Interviewer: The target is Mediator of RNA polymerase II transcription subunit 11: MANERLRVLEDVEKEIASVLQCAGNIVLELSKDKTNASFLDRQLIQFQTSVNRVESELTSQIRYLTQVKRTTVVLVCERQQFQQQSCSA

The starting binder is this nanobody: QVQLVESGGGLVQAGGSLRLSCAASGRLSSTAEIGWFRQAPGKEREFVAVVLWGVGYTDYAHSVKGRFTISRDNAKNTVYLQMNSLKPEDTAVYYCAVSQFGNFDGDDAYWGQGTQVTVSS

A model of the two together, with the target as the first chain:
Amino acid sequence: MANERLRVLEDVEKEIASVLQCAGNIVLELSKDKTNASFLDRQLIQFQTSVNRVESELTSQIRYLTQVKRTTVVLVCERQQFQQQSCSA
Amino acid sequence: QVQLVESGGGLVQAGGSLRLSCAASGRLSSTAEIGWFRQAPGKEREFVAVVLWGVGYTDYAHSVKGRFTISRDNAKNTVYLQMNSLKPEDTAVYYCAVSQFGNFDGDDAYWGQGTQVTVSS
């Protein structure tokens, strides 16, 4: 479980590196006197795709951690009900 | 380092079809681009088609749009070029090339050996 989640985050880190590489390639090409439009279009597609993958995977990881926290709060609330205390999130 | 093996070239009558294959060694990066290029005798090598390995986006030279289709098979690590409605001016050596970020000029691209396509009138 922990090692698998670390592996996923390492893959996300590699995808972030691809985002930065594509961004750099785009900036360098735009600095030229004569730009290759086809290359720029392809780099933009790669950039957008990699950004979407990073966003999607990070959102999934954040929601998983949020769900784990909610499960912990529910267990604490069940114990507090035996002690007649109110629950709060 | 990636190695590329092309196949499928040959002699065909005008109006005919051929399918070229390009098998790549090892896994290709999600940012890799695989392209087909061609060179006729006495002419400079020209772009034909490209596919983005991870995304699947394709692009074509104007002279082949509507006649040629590039495709990929991720499981076989292979890229295909379906060439339909062939014309004598399509006669050339066809090369497969791969580049991690789509720059096919310079030292970061790997090229196959080439396969001859000859279209007779």

Designer: Every structure and change in binding described here is predicted, not measured.

Interviewer: Numbering sequentially along each chain, the first step makes the binder substitutions D59M and G102W. Does binding survive intact?

Designer: No, predicted binding weakens sharply. Binder D59 in CDR2 grazes target S38, and G102 in CDR3 makes a backbone hydrogen bond to target R42. The variant has no reliable placement. Tryptophan may crowd the glycine's site, but either substitution could be responsible. The start remains the running best.

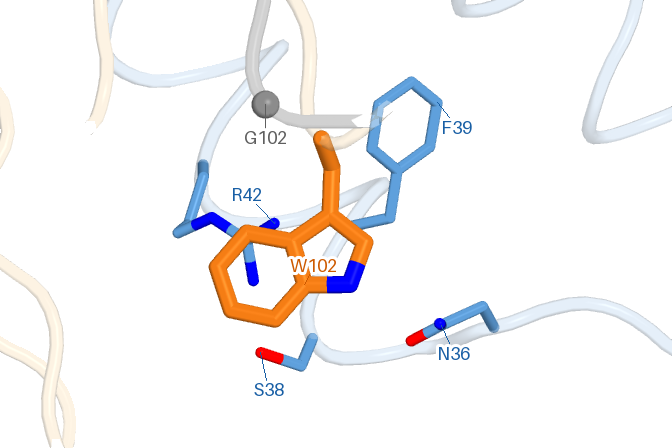
G102W overlaid on the earlier pose, with the old residue gray, the new orange, and target S38, F39 and R42 blue. Only one of the repeated predictions is pictured each time, with dashes for its possible hydrogen bonds; the text follows the consensus of the predictions, so the two can differ.

Interviewer: True or false: E33H with G102F binds about as well as the running best?

Designer: False; it is predicted to bind far worse, with no dependable pose. Binder E33 in CDR1 lies against target R42 and forms a salt bridge with it. Histidine removes that negative charge while phenylalanine adds bulk nearby, and both could matter.

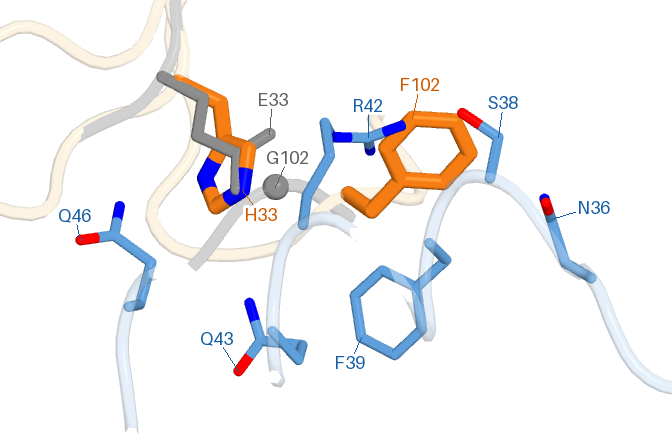
E33H and G102F overlaid on the earlier pose, near target F39, R42 and Q43.

Interviewer: Rate V50L, F101A and F104I together: helps, hurts, or neutral?

Designer: Hurts, by prediction. Binder F101 rests against target Q21 and C22, with a backbone hydrogen bond to Q43; alanine only skims target Q21 and N25. Binder L50 meets target R42 more fully, while position 104 still just brushes it. Losing the ring at 101 is a plausible cost, though contacts also shift elsewhere in all three loops.

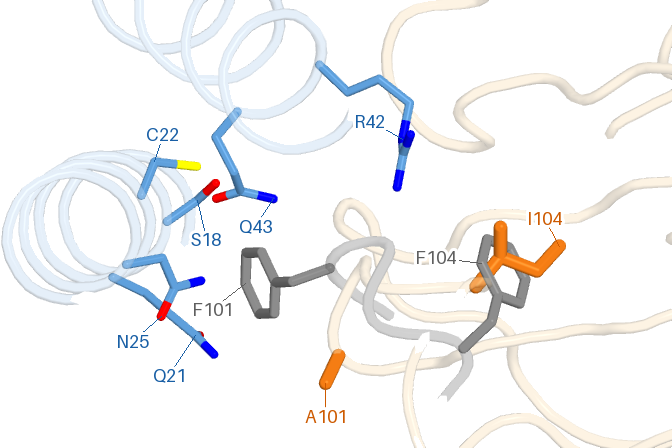
F101A and F104I with target Q21, C22, R42 and Q43.

Interviewer: What would you expect from A32D, V55A and N103Y?

Designer: Expect stronger binding, probably. Binder N103 hardly reaches target F39, whereas tyrosine lies against F39 and N25 and hydrogen-bonds to N25. Binder A55 keeps target T49 but gives up I45, and binder D32 has no lasting contact. The ring may outweigh the backbone hydrogen bonds lost at binder T31 and G102, though its effect isn't isolated. All three substitutions enter the running best.

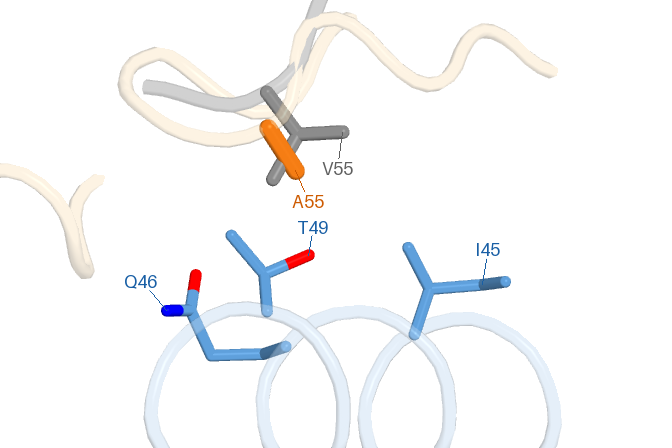
V55A with target I45, Q46 and T49.

Interviewer: Does that design's binding survive Y57M intact?

Designer: No, it weakens in the model. Binder Y57 in CDR2 covers target R42 and I45. Methionine reaches both and adds target D41, so the contacts alone don't explain the decline. Perhaps a flat, rigid ring suits this surface better than a flexible chain.

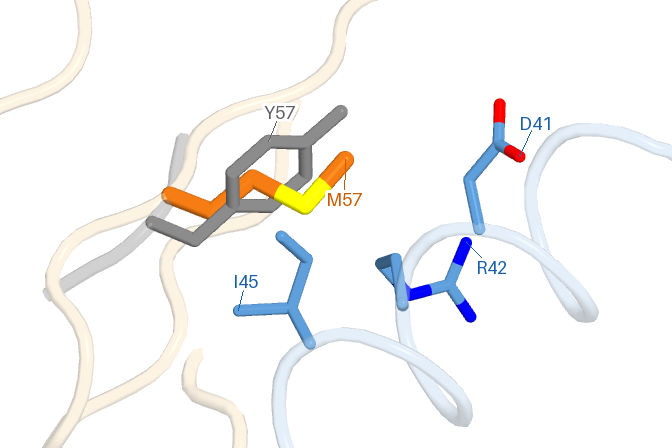
Y57M with target D41, R42 and I45.

Interviewer: Claim: A55G with F101Y leaves binding about equal. True or false?

Designer: False; computed binding is much worse, and the pose is uncertain. Glycine removes the methyl group that meets target T49, while tyrosine adds a hydroxyl to the ring beside target Q21 and C22. This step cannot separate their effects.

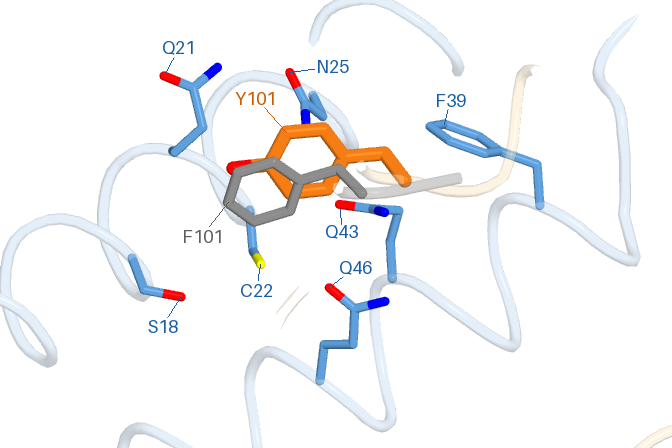
F101Y with target S18, Q21, C22 and Q43.

Interviewer: Does Y103H help, hurt, or make no difference?

Designer: It is predicted to be about neutral. Histidine keeps the contact with target F39 but loses those with N25, which suggests that a ring against F39 matters more than the hydrogen bond. The running best keeps Y103.

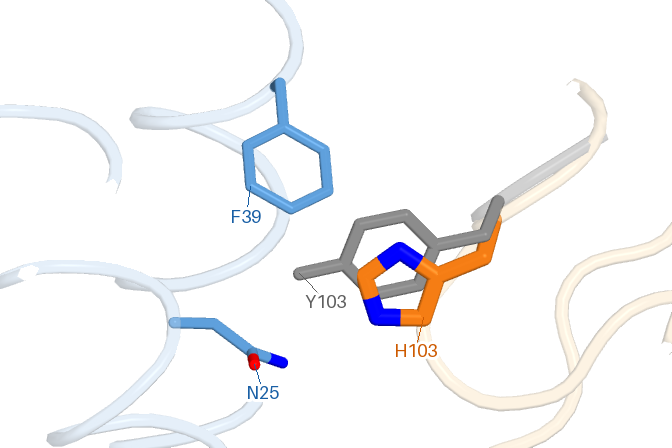
Y103H with target N25 and F39.

Interviewer: What should I expect from G102Q alone?

Designer: Much weaker predicted binding. Binder G102 lightly touches target F39 and R42, and with glutamine no convincing pose emerges. The loop probably needs glycine's small size or its unusual backbone freedom, which would also fit the tryptophan and phenylalanine variants.

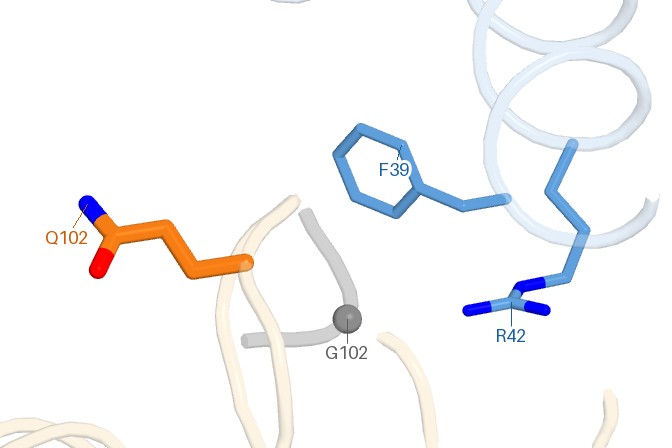
G102Q overlaid on the earlier pose, beside target F39 and R42.

Interviewer: Does binding withstand T31Q, Y57I and F101Q?

Designer: No, modelled binding falls steeply, and the variant cannot be placed reliably. In the running best, these positions meet target Q46, the R42 and I45 pair, and the Q21 and C22 patch, respectively. Removing both aromatic rings may strip away too much packing.

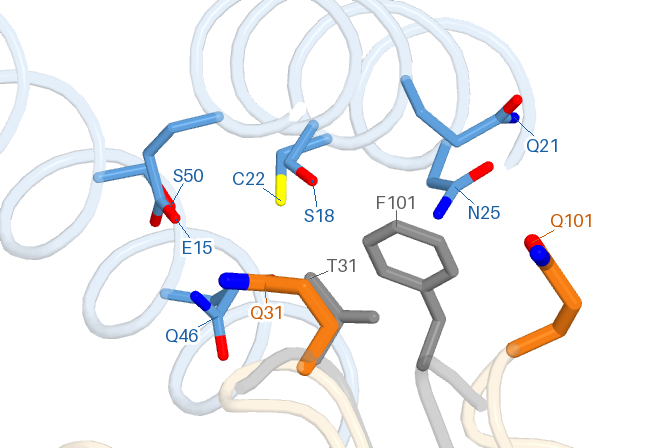
F101Q and T31Q overlaid on the earlier pose, near target Q21, C22 and Q46.

Interviewer: True or false: the E33D variant and the running best bind about equally?

Designer: False; the prediction is far worse. Aspartate keeps the salt bridge to target R42 but, being one carbon shorter, no longer nestles against it. Reach appears to matter as well as charge.

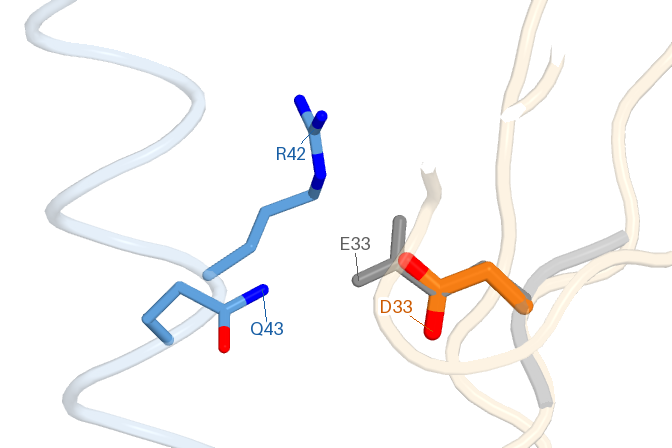
E33D with target R42 and Q43.

Interviewer: How do you rate E33Q with V50E?

Designer: It hurts predicted binding badly, leaving no trustworthy pose. Glutamine removes the charge that pairs with target R42. An acid at binder position 50, where valine only grazes that arginine, apparently cannot compensate, and may carry its own cost.

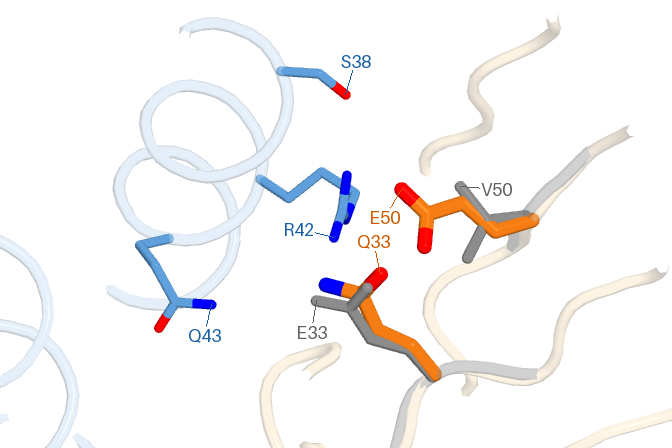
E33Q and V50E overlaid on the earlier pose, near target S38, R42 and Q43.

Interviewer: What would you expect if L52Y and Y103W were applied?

Designer: Expect far weaker binding, likely. Binder L52 sits against target R42 and I45, and binder Y103 against target N25 and F39. Both replacements are larger, so crowding is possible, but there is no reliable pose to show where.

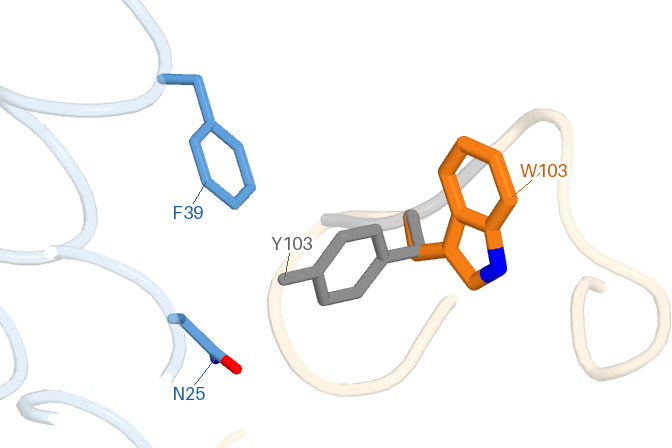
Y103W overlaid on the earlier pose, beside target N25 and F39.

Interviewer: Does binding come through L52A, A55G and Y103I intact?

Designer: No, it is predicted to weaken. Binder A52 and G55 lose steady contact, and I103 keeps target F39 but not N25. Binder Y57 gains a hydrogen bond to target Q46, and binder D59 a salt bridge to target R42, but these seemingly don't repay the lost packing.

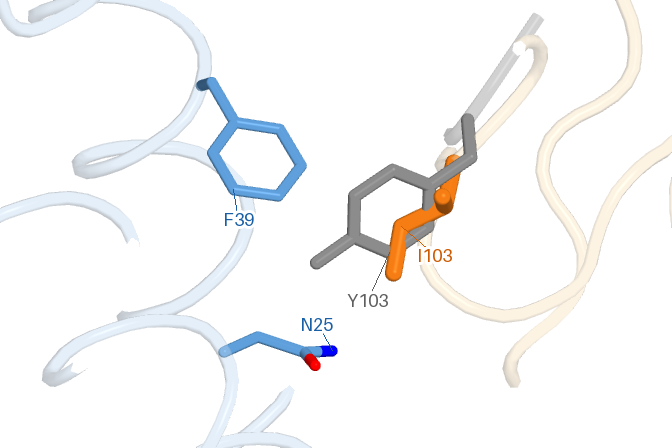
Y103I with target N25 and F39.

Interviewer: Claim: T31S with L52F roughly matches the running best. True or false?

Designer: False; modelled binding is far worse. Binder position 31 trades packing against target Q46 for a backbone hydrogen bond, and binder F52 adds target Q46 to R42 and I45. However, binder E33 and Y57 both stop packing against target R42. The larger ring may disturb its neighbours, though serine could contribute.

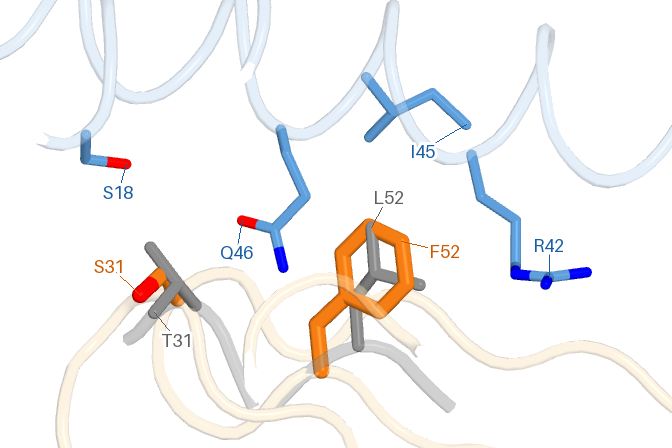
L52F and T31S with target R42, I45 and Q46.

Interviewer: Rate S30E, T31S and Y57Q: helps, hurts, or neutral?

Designer: Hurts greatly, in the prediction. Binder position 30 exchanges its hydrogen bond to target E15 for a salt bridge with R53 and a backbone hydrogen bond to Q46. Binder R27 pairs with target D11 but approaches the positive R7. Meanwhile, binder Q57 keeps target I45 and loses R42. As with methionine, the missing ring at 57 may be costly.

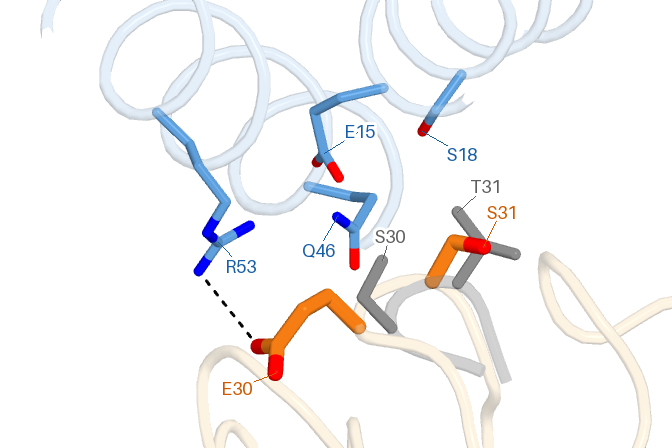
S30E and T31S with target E15, Q46 and R53.

Interviewer: What do you expect of F101Y, Y103N and D105K?

Designer: Expect weaker binding. Binder Y101 keeps phenylalanine's contacts and adds target S18, while binder N103 lets go of target N25 and F39. That loss is the likeliest cause. Binder position 105 has no steady contact either way, although its charge reversal could still matter.

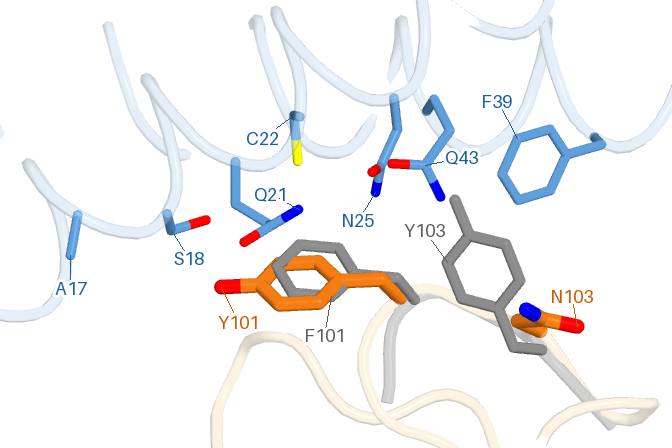
F101Y and Y103N with target S18, Q21, N25 and F39.

Interviewer: Does binding survive A55F, Y57W and D59T?

Designer: No, computed binding drops heavily, with no credible pose. Binder A55 and Y57 already lie against the target helix bearing R42, I45 and T49, so bigger side chains may not fit. Binder D59's hydrogen bond to target S38 is also at risk.

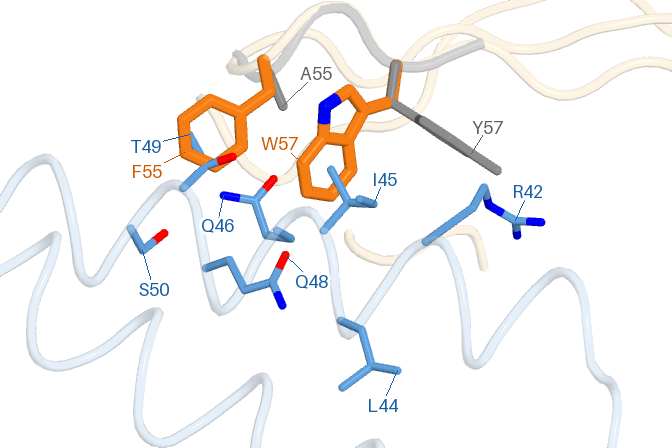
Y57W and A55F overlaid on the earlier pose, near target R42, I45 and T49.

Interviewer: True or false: D59Q leaves binding about the same?

Designer: False; the variant is predicted to bind better. Where aspartate hydrogen-bonds to target S38, glutamine bonds to the S38 backbone and to target R42, and rests against both. Its extra length and an amide that both donates and accepts hydrogen bonds may let it span them. D59Q joins the running best.

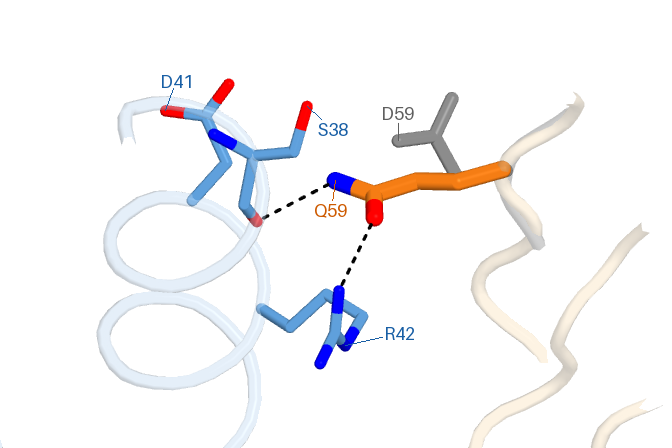
D59Q with target S38, D41 and R42.

Interviewer: And S30R with G54A: helps, hurts, or neutral?

Designer: Helps, by prediction, and both are carried forward. Binder S30 hydrogen-bonds to target E15 and R53. Arginine lies along both, forming a salt bridge with E15 and a backbone hydrogen bond to target Q46, though it brings positive charge near R53. Binder A54 loses glycine's backbone bond to R53 and just brushes target T49, while binder F101 slips off target S18. Arginine's gains may outweigh these costs, but neither substitution appears alone.

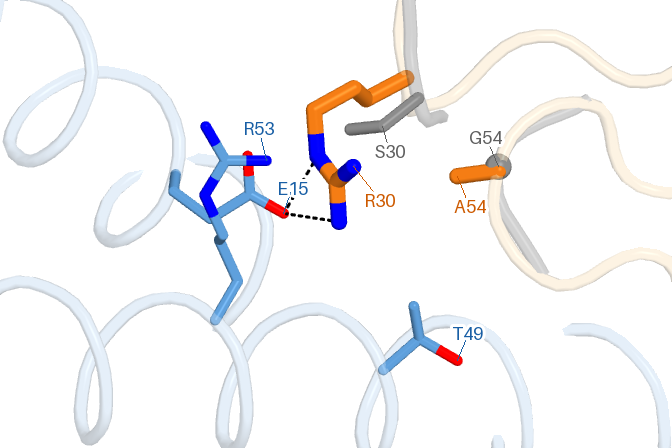
S30R and G54A with target E15, T49 and R53.

Interviewer: Which design is best overall?

Designer: The one carrying S30R, A32D, G54A, V55A, D59Q and N103Y. Its interface is confidently modelled, and it is predicted to bind far better than the start: QVQLVESGGGLVQAGGSLRLSCAASGRLSRTDEIGWFRQAPGKEREFVAVVLWAAGYTQYAHSVKGRFTISRDNAKNTVYLQMNSLKPEDTAVYYCAVSQFGYFDGDDAYWGQGTQVTVSS

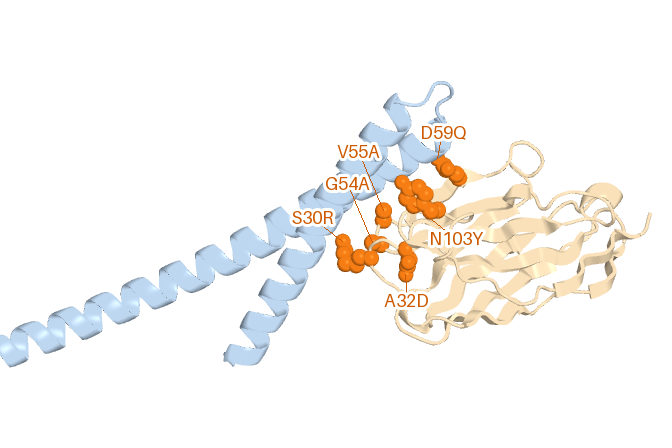
The whole final complex, with the target pale blue, the binder pale orange, and side chains that differ from the start as orange spheres.

Interviewer: What does this target want from a binder?

Designer: The predictions favor surrounding target R42. On the binder, that means glutamate at 33 for charge and reach, leucine at 52 and tyrosine at 57 to cover target R42 and I45, and glutamine at 59 to link it with target S38.

In CDR3, they favor phenylalanine at 101 against target Q21 and C22, glycine at 102, and a ring at 103 against target F39, with tyrosine and histidine about equal. Binder R30 facing target E15 and a small A55 beside target T49 also fit, though their support comes from combined substitutions.

The clearest things to avoid in the binder are shortening E33, giving G102 a side chain, and trading Y57's ring for a flexible chain. Less directly, the predictions disfavor neutralizing position 33, removing the ring at 101, and putting bulky aromatics at 52 or 55.